# Mutating an antibody against a bacterial nucleotidyltransferase domain protein

The starting design was an antibody Fv whose heavy chain (HC) and light chain (LC) gathered around a helix of its target, a bacterial nucleotidyltransferase domain protein. Every structure and effect described here was computed by a model, not measured. Residues are numbered sequentially along each chain, and those without HC or LC belong to the target.

Target: MEFGLKRIDLEYIIKTIEKFPEIEKAIIFGSRAKGNYKPGSDIDIAIYGEKINFDIVSKLHSNLEEKGPMPYFFDVVDVTHINHKELKEHIERVGKIIYSRIG

Starting design: VH: EVQLVQSGAEVKKPGASVKVSCKASGYTISDSYIHWVRQAPGQGLEWIGGIFPEYGLTFYRRKFQGRVTMTADTSTSTVYMELSSLRSEDTAVYYCARDDETESLAFAYWGQGTLVTVSS VL: DVQVTQSPSSLSASVGDRVTITCRSSQSDGGFGPFFDTSWYLHKPGKAPQLLIYEASNRFSGVPDRFSGSGSGTDFTLTISSLQPEDFATYYCQQGQLSHNTFGQGTKVEIK

The two are predicted to dock like this:
Amino acid sequence: MEFGLKRIDLEYIIKTIEKFPEIEKAIIFGSRAKGNYKPGSDIDIAIYGEKINFDIVSKLHSNLEEKGPMPYFFDVVDVTHINHKELKEHIERVGKIIYSRIG
Amino acid sequence: EVQLVQSGAEVKKPGASVKVSCKASGYTISDSYIHWVRQAPGQGLEWIGGIFPEYGLTFYRRKFQGRVTMTADTSTSTVYMELSSLRSEDTAVYYCARDDETESLAFAYWGQGTLVTVSS
Amino acid sequence: DVQVTQSPSSLSASVGDRVTITCRSSQSDGGFGPFFDTSWYLHKPGKAPQLLIYEASNRFSGVPDRFSGSGSGTDFTLTISSLQPEDFATYYCQQGQLSHNTFGQGTKVEIK
């Protein structure tokens, strides 16, 4: 079980991200990437892309948490457009790439 | 014992659609992936796509996007593949295959194959 | 999409020969992570494909020990240590990923 997630759940997350052409890369970070998660831990997802806006973040979050079949809470972060150096460095240190759009 | 039994051979005209069934016995299909693979005469194996029935989640090779639809009926343990706008190059043996091994990503169990012939 | 190329496309061999088939995937930009696996299949006309090797090197249940797989990264190998009469067939590698699968073009092993 990668990230403490079933294979199908991770595939659902990736398939959902694929629906958004604005998203060029996605990374799982936080406790699930570090391996110190608990059963109820959030799934922390960093997304990258020049065309990402708040509407994209909100729609992805809703598709994963409200419309999806999974029992998890999600935290979705637009890393391309935040001004938060410490968070960016954390994601780079512990994050694991789960999706990259083919150019 | 795991068995995948497919529907019988089909003969179709160009422009028609075909729907092939794949019935599982000895297990439920709700928690496994079912894939479809074809082989045209003189050609190699070609993955078409797959479905995870419990989630209704489908995955289609880009080449087939827009022409293929995969569905499942978990009450009868049956998966269907429908291919539309058939052309002569769609003549092939179509296989269903089960991928129920976590982390393996391999197709351990296969149906017997269904010949679909597209001719005018 | 990942491209998968087998080598050779065909070969002629005798019973008892050692046969080596290679499988090379194109490398796409870094998005495929730890959910990337290689498997090998045997296919005879009129029969369904049969799984031989999964996860690059693990023999599937009932597969004789003359079949072995190895490799990592983008390069993988199937070896048949002593070819038997029932081994004349076409062999396929398959690169499995989350949501995507690609077969090599096949390697036909023929009697010499």

HC Tyr33 lay against Arg7, Ile8 and Glu11, hydrogen-bonding to the last, while HC Asp99 formed a salt bridge with Arg7. HC Tyr55 covered Ile8, Tyr12 and Pro69. LC Leu98 rested along the helix, and LC Phe35 met Glu2 and Leu10.

## HC Tyr33 to Phe, LC Gly31 to Lys

The first candidate changed HC tyrosine 33 to phenylalanine and LC glycine 31 to lysine, and predicted affinity fell sharply. No reliable pose emerged. Phenylalanine lacks the hydroxyl needed to bond to Glu11, a plausible cost, though the lysine introduced near Ile97 may have contributed.

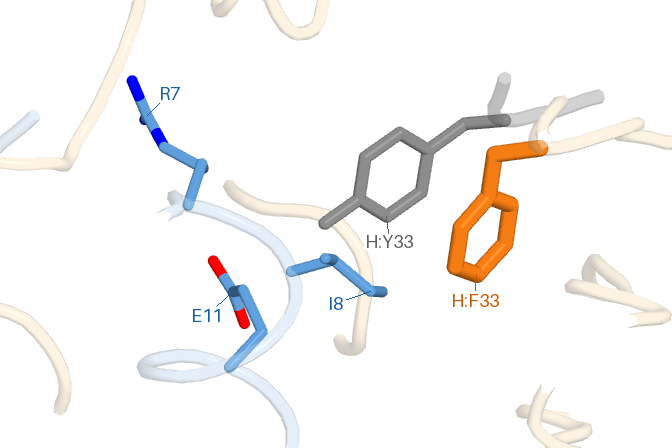
HC tyrosine 33 to phenylalanine, with the old side chain gray, the new one orange, and target Arg7, Ile8 and Glu11 blue. Each close-up shows one of several predicted models, with close polar atoms joined by dashes; the discussion ignores those that don't recur across predictions.

## HC Tyr33 to Ala, HC Tyr55 to Asn

Mutating HC tyrosine 33 to alanine and HC tyrosine 55 to asparagine sent predicted affinity far down. The model could not place this candidate confidently. Both rings had covered Ile8, and the small replacements probably left it exposed.

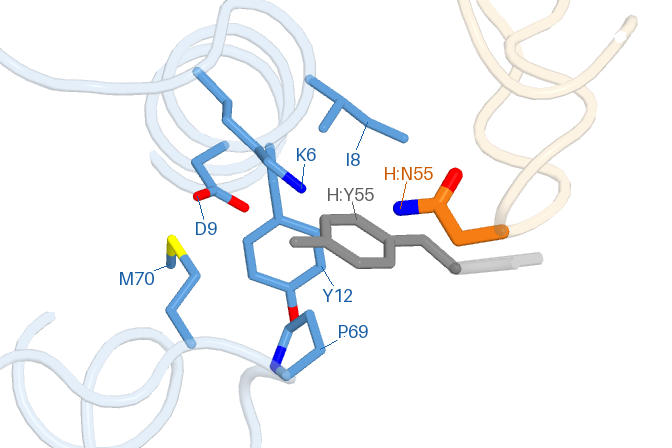
HC tyrosine 55 to asparagine, with target Ile8, Asp9, Tyr12 and Pro69.

## HC Tyr55 to Glu, HC Asp99 to Gln

With HC tyrosine 55 to glutamate and HC aspartate 99 to glutamine, predicted affinity fell steeply. The pose was uncertain, but charge offered an explanation: glutamate could repel Asp9, the tyrosine's hydrogen-bond partner, and neutral glutamine could not keep the Arg7 salt bridge.

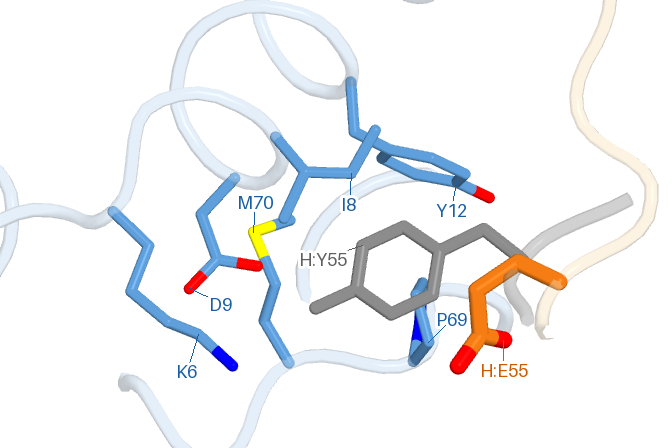
HC tyrosine 55 to glutamate, overlaid on the earlier pose, with target Ile8, Asp9 and Pro69.

## HC Thr58 to Ala, LC Gly31 to Ala

Changing HC threonine 58 to alanine and LC glycine 31 to alanine left predicted affinity about level. A backbone hydrogen bond from HC Thr58 to Lys15 dwindled to a glancing contact, and LC Ala31 lost the glycine's faint touch on Ile97. Neither interaction seemed essential. The starting design remained the incumbent.

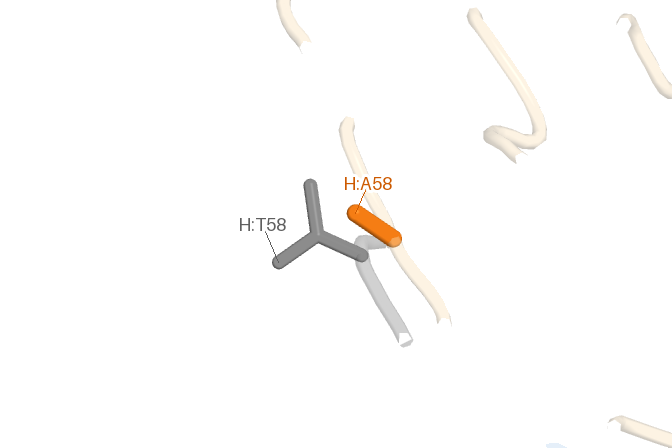
HC threonine 58 to alanine, with no target residue close enough to draw.

## HC Thr58 to Gln, LC Leu98 to Val

Pairing HC threonine 58 to glutamine with LC leucine 98 to valine lowered predicted affinity. HC Gln58 kept the backbone bond to Lys15. LC Val98 still met Glu11 and Ile14 but lost Arg7 and Leu10, and neighboring LC Ser99 lost its backbone bond to Glu11. Valine, one carbon shorter, probably could not span this stretch of helix.

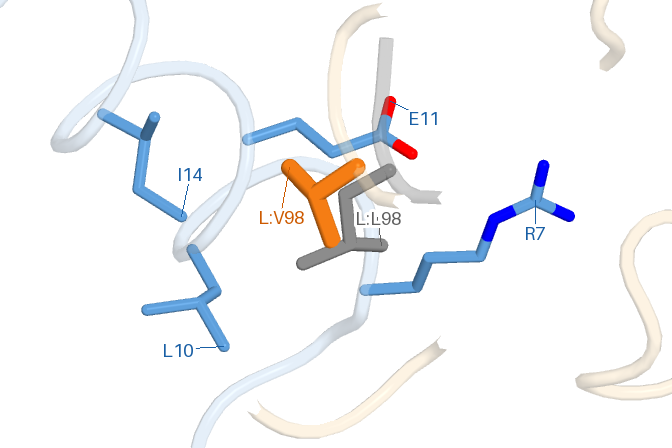
LC leucine 98 to valine, with target Arg7, Leu10, Glu11 and Ile14.

## HC Phe52 to Tyr, LC Ser99 to Gly

After HC phenylalanine 52 to tyrosine and LC serine 99 to glycine, predicted affinity hardly moved. The new ring still rested on Ile8, and the glycine preserved the bond to Glu11, which came from the backbone and needed no side chain. The incumbent stayed.

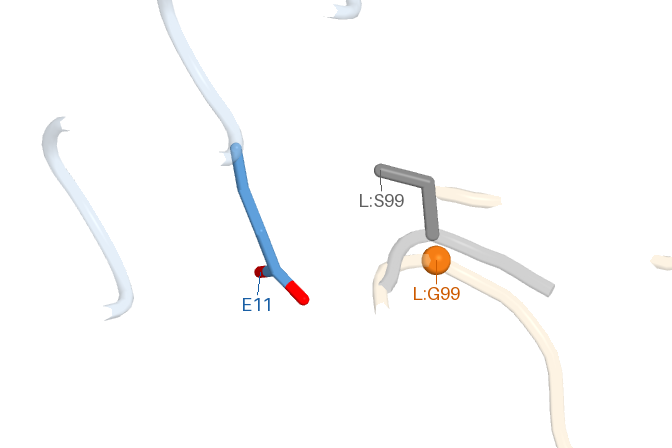
LC serine 99 to glycine, with target Glu11.

## HC Tyr33 to Thr, LC Ser99 to Gly

This candidate combined HC tyrosine 33 to threonine with LC serine 99 to glycine, and predicted affinity fell. The glycine again held Glu11, but the threonine merely grazed Ile8, giving up the tyrosine's contacts with Arg7 and Glu11. Since the glycine had been tolerated before, the missing ring was the likelier cause.

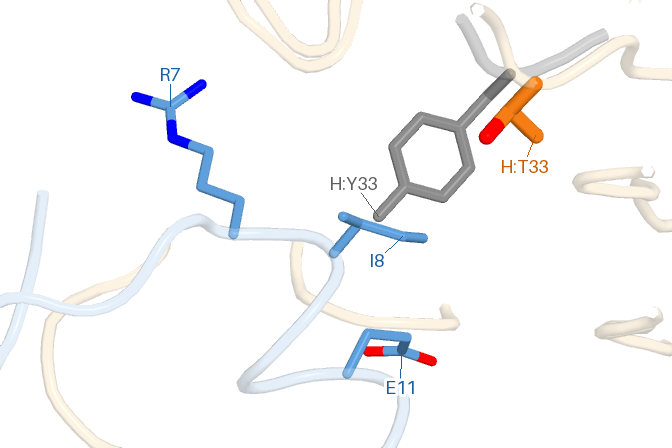
HC tyrosine 33 to threonine, with target Arg7, Ile8 and Glu11.

## HC Tyr33 to Asn, HC Asp99 to Leu

HC tyrosine 33 to asparagine, together with HC aspartate 99 to leucine, brought a large fall in predicted affinity. There was no dependable structure to inspect, but Arg7 presumably lost both an aromatic neighbor and its countercharge.

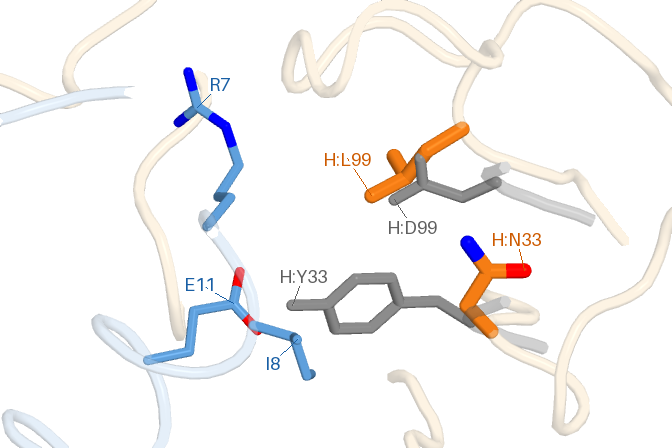
HC tyrosine 33 to asparagine and HC aspartate 99 to leucine, with target Arg7, Ile8 and Glu11.

## HC Phe59 to Tyr, HC Leu105 to Tyr

Switching HC phenylalanine 59 to tyrosine and HC leucine 105 to tyrosine made predicted affinity plunge. The original residues had lain against Glu11 and Arg7, respectively. Larger side chains may have crowded the helix, though no trustworthy pose was available to check.

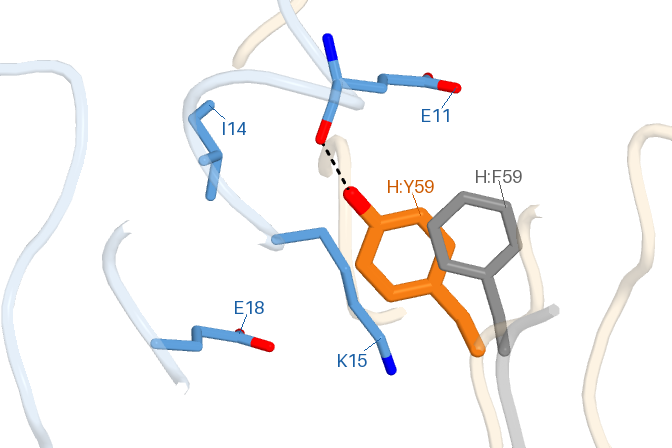
HC phenylalanine 59 to tyrosine, with target Glu11, Ile14, Lys15 and Glu18.

## LC Phe32 to Tyr, LC Gly33 to Leu

With LC phenylalanine 32 to tyrosine and LC glycine 33 to leucine, predicted affinity rose. Neither position had touched the target consistently. Now LC Tyr32 lay against Ile97 and Ile98 and hydrogen-bonded to the Ser100 backbone, while LC Leu33 also met Ile98. The pair probably helped by covering a hydrophobic strand surface beyond the helix.

Elsewhere, HC Glu101 settled against Arg7, LC Leu98 traded its Arg7 packing for a backbone hydrogen bond, and HC Tyr33 stopped packing against Glu11. This candidate became the incumbent.

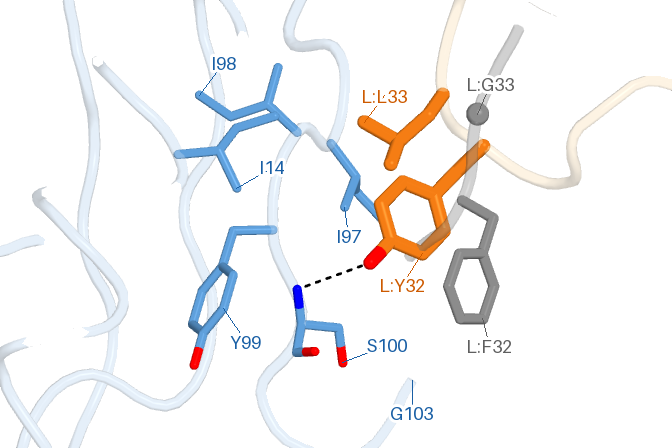
LC phenylalanine 32 to tyrosine and LC glycine 33 to leucine, with target Ile97, Ile98, Tyr99 and Ser100.

## LC Gln97 to Gly, LC His100 to Thr

On the new incumbent, LC glutamine 97 to glycine and LC histidine 100 to threonine reduced predicted affinity. Locally, a faint Glu11 contact simply passed from LC His100 to LC Gly97. Farther off, HC Glu101 lost its Arg7 packing and its bonds to the Arg7 and Ile8 backbone. Those losses apparently outweighed contacts gained by HC Tyr33, HC Ser104 and LC Leu98.

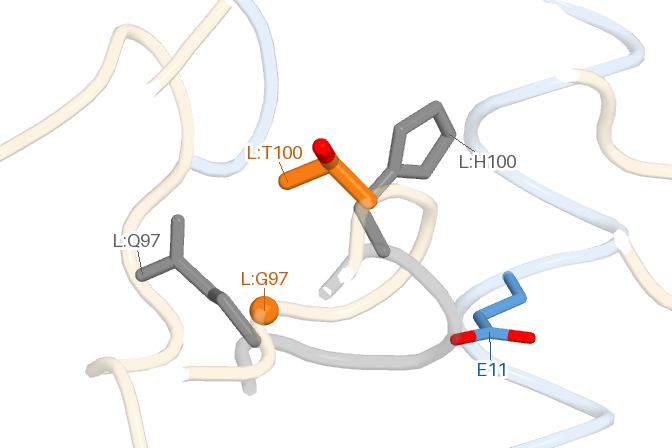
LC glutamine 97 to glycine and LC histidine 100 to threonine, with target Glu11.

## HC Ser32 to Tyr, LC Gln97 to Gly

When HC serine 32 to tyrosine accompanied LC glutamine 97 to glycine, predicted affinity fell heavily. Neither original residue had a stable target contact and the candidate had no clear pose, so the contacts did not explain the result.

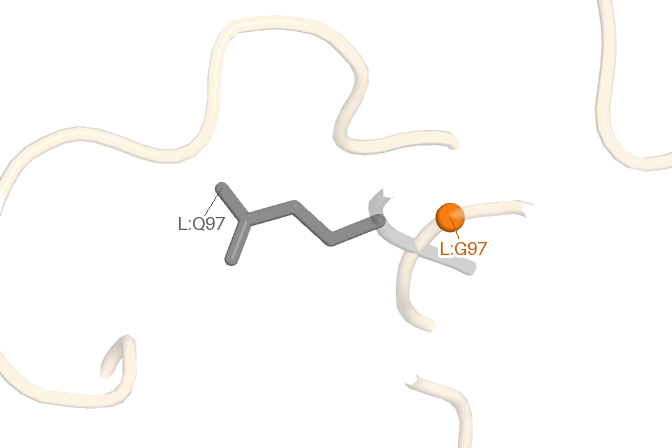
LC glutamine 97 to glycine, overlaid on the earlier pose, with no target residue near enough to show.

## HC Leu105 to Asp, LC Ser99 to Arg

Mutating HC leucine 105 to aspartate and LC serine 99 to arginine cut predicted affinity severely. The complex could not be modelled with confidence. Aspartate might attract Arg7 but offers little of leucine's packing surface, and a bulky arginine may not have fitted where the serine bonded to Glu11.

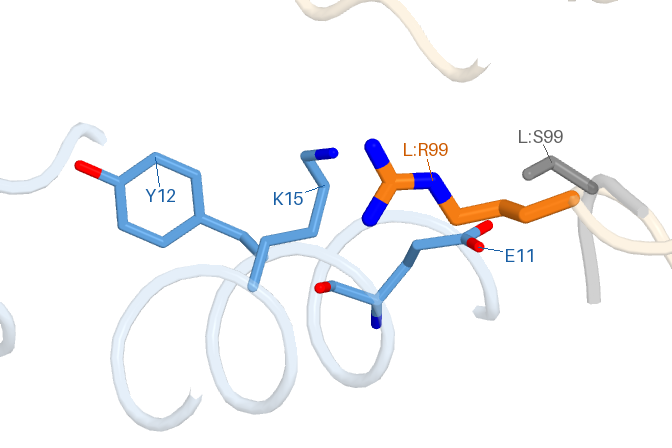
LC serine 99 to arginine, overlaid on the earlier pose, with target Glu11, Tyr12 and Lys15.

## HC Glu101 to Trp, LC Phe35 to Gln

For HC glutamate 101 to tryptophan plus LC phenylalanine 35 to glutamine, the fall in predicted affinity was large. No convincing pose was found. Tryptophan likely forfeited the glutamate's bonds to the Arg7 and Ile8 backbone, while polar glutamine seemed a poor substitute for a ring resting on Glu2, Arg7 and Leu10.

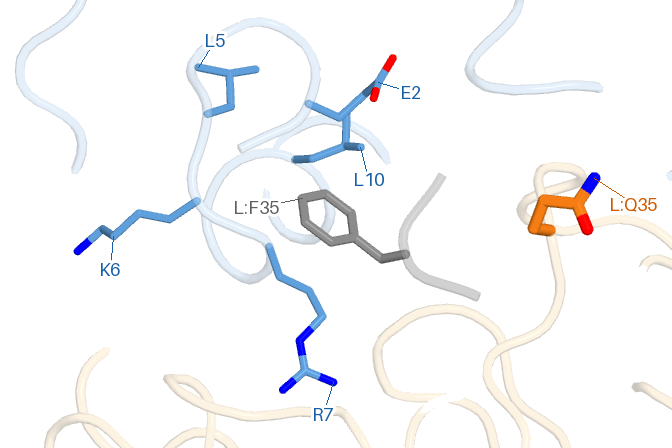
LC phenylalanine 35 to glutamine, overlaid on the earlier pose, with target Glu2, Arg7 and Leu10.

## HC Tyr33 to Trp, LC Phe35 to Tyr

Two aromatic swaps, HC tyrosine 33 to tryptophan and LC phenylalanine 35 to tyrosine, drove predicted affinity far lower. HC Trp33 still met Ile8 and bonded to Glu11, and LC Tyr35 touched Leu10 and bonded to the Glu2 backbone, but both rings lost Arg7. HC Phe59 also left Glu11, and LC Tyr32 left Ile98. Hydrogen bonds apparently could not compensate for a poorer fit.

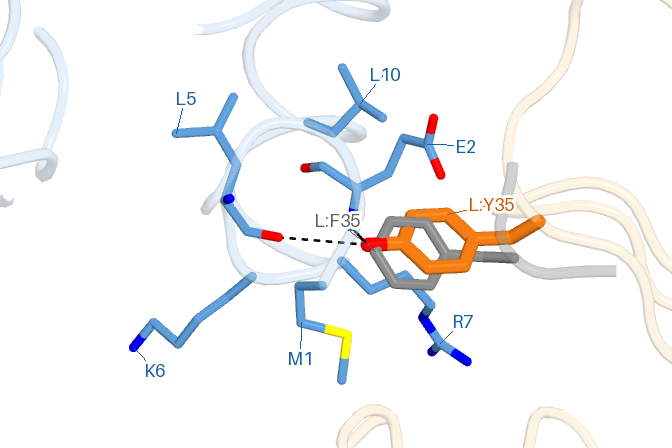
LC phenylalanine 35 to tyrosine, with target Glu2, Arg7 and Leu10.

## HC Ser30 to Thr, LC Gly31 to Arg

Changing HC serine 30 to threonine and LC glycine 31 to arginine raised predicted affinity. Neither original residue had a lasting target contact, nor did HC Thr30. LC Arg31, however, reached Tyr99 and formed a salt bridge with Glu18, making it the likelier contributor. The similarly charged lysine had fared badly here, but in an earlier loop and alongside a mutation of HC Tyr33.

HC Asp31 also gained a salt bridge to Lys6, and HC Asp100 a backbone bond to Arg7. HC Leu57 shifted from Tyr12 and Lys15 to Ile8, while HC Tyr55 lost Tyr12. Both mutations joined the incumbent.

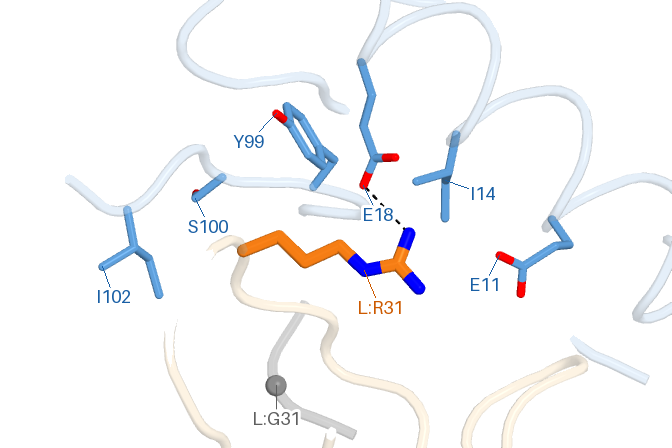
LC glycine 31 to arginine, with the old binder overlaid on the new pose beside target Ile14, Glu18 and Tyr99.

## HC Tyr55 to Val, HC Phe59 to Val

With HC tyrosine 55 to valine and HC phenylalanine 59 to valine, predicted affinity dropped sharply. The binder's placement became uncertain. Short valines could not reproduce the tyrosine's bond to Asp9 and probably failed to cover the surface the rings had shared, including Ile8, Glu11, Lys15 and Pro69.

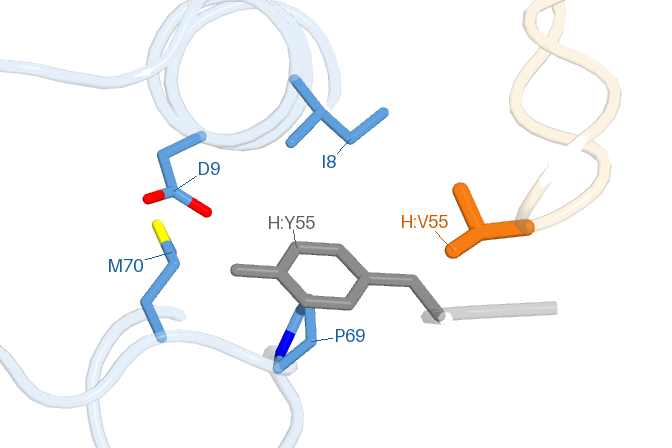
HC tyrosine 55 to valine, with target Ile8, Asp9, Pro69 and Met70.

## The resulting design

The best design carried HC serine 30 to threonine, LC glycine 31 to arginine, LC phenylalanine 32 to tyrosine and LC glycine 33 to leucine. Its predicted affinity was far above the start's, with moderate confidence in the modelled interface.

Final design: VH: EVQLVQSGAEVKKPGASVKVSCKASGYTITDSYIHWVRQAPGQGLEWIGGIFPEYGLTFYRRKFQGRVTMTADTSTSTVYMELSSLRSEDTAVYYCARDDETESLAFAYWGQGTLVTVSS VL: DVQVTQSPSSLSASVGDRVTITCRSSQSDGRYLPFFDTSWYLHKPGKAPQLLIYEASNRFSGVPDRFSGSGSGTDFTLTISSLQPEDFATYYCQQGQLSHNTFGQGTKVEIK

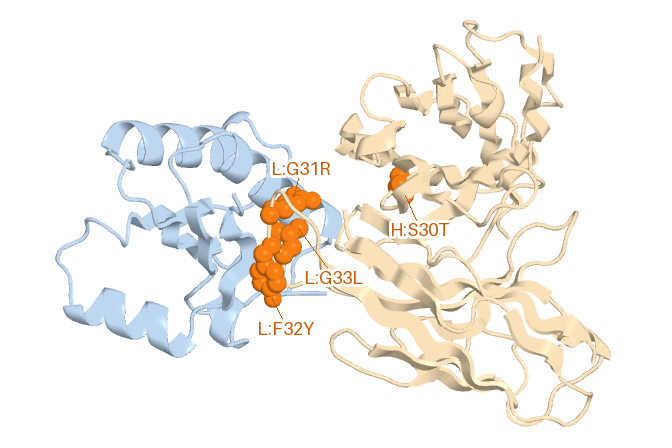
The final complex, with the target pale blue, the binder pale orange and the mutated side chains as orange spheres.

## What this target wants from a binder

The predictions favored aromatic and acidic side chains around the start of the helix. HC Tyr33, Phe52, Tyr55 and Phe59 surrounded the target's Ile8, while HC Asp99 and HC Glu101 paired with Arg7, and HC Asp31 with Lys6. Hydrophobic LC Phe35 and LC Leu98 covered Leu10, and a small residue at LC position 99 offered its backbone to Glu11.

They also favored extending the interface through the first LC loop. In the final model, positively charged LC Arg31 met Glu18, LC Leu33 covered Ile14 and Tyr99, and LC Tyr32 rested on Ile102 while bonding backbone to backbone with Ser100.

Because mutations came in pairs, individual blame remained an inference. Still, the predictions argued against replacing HC Tyr33, even with another aromatic, removing the HC Tyr55 ring or the acids facing Arg7, shortening LC Leu98, and putting more polar side chains in place of LC Phe35 or HC Leu105.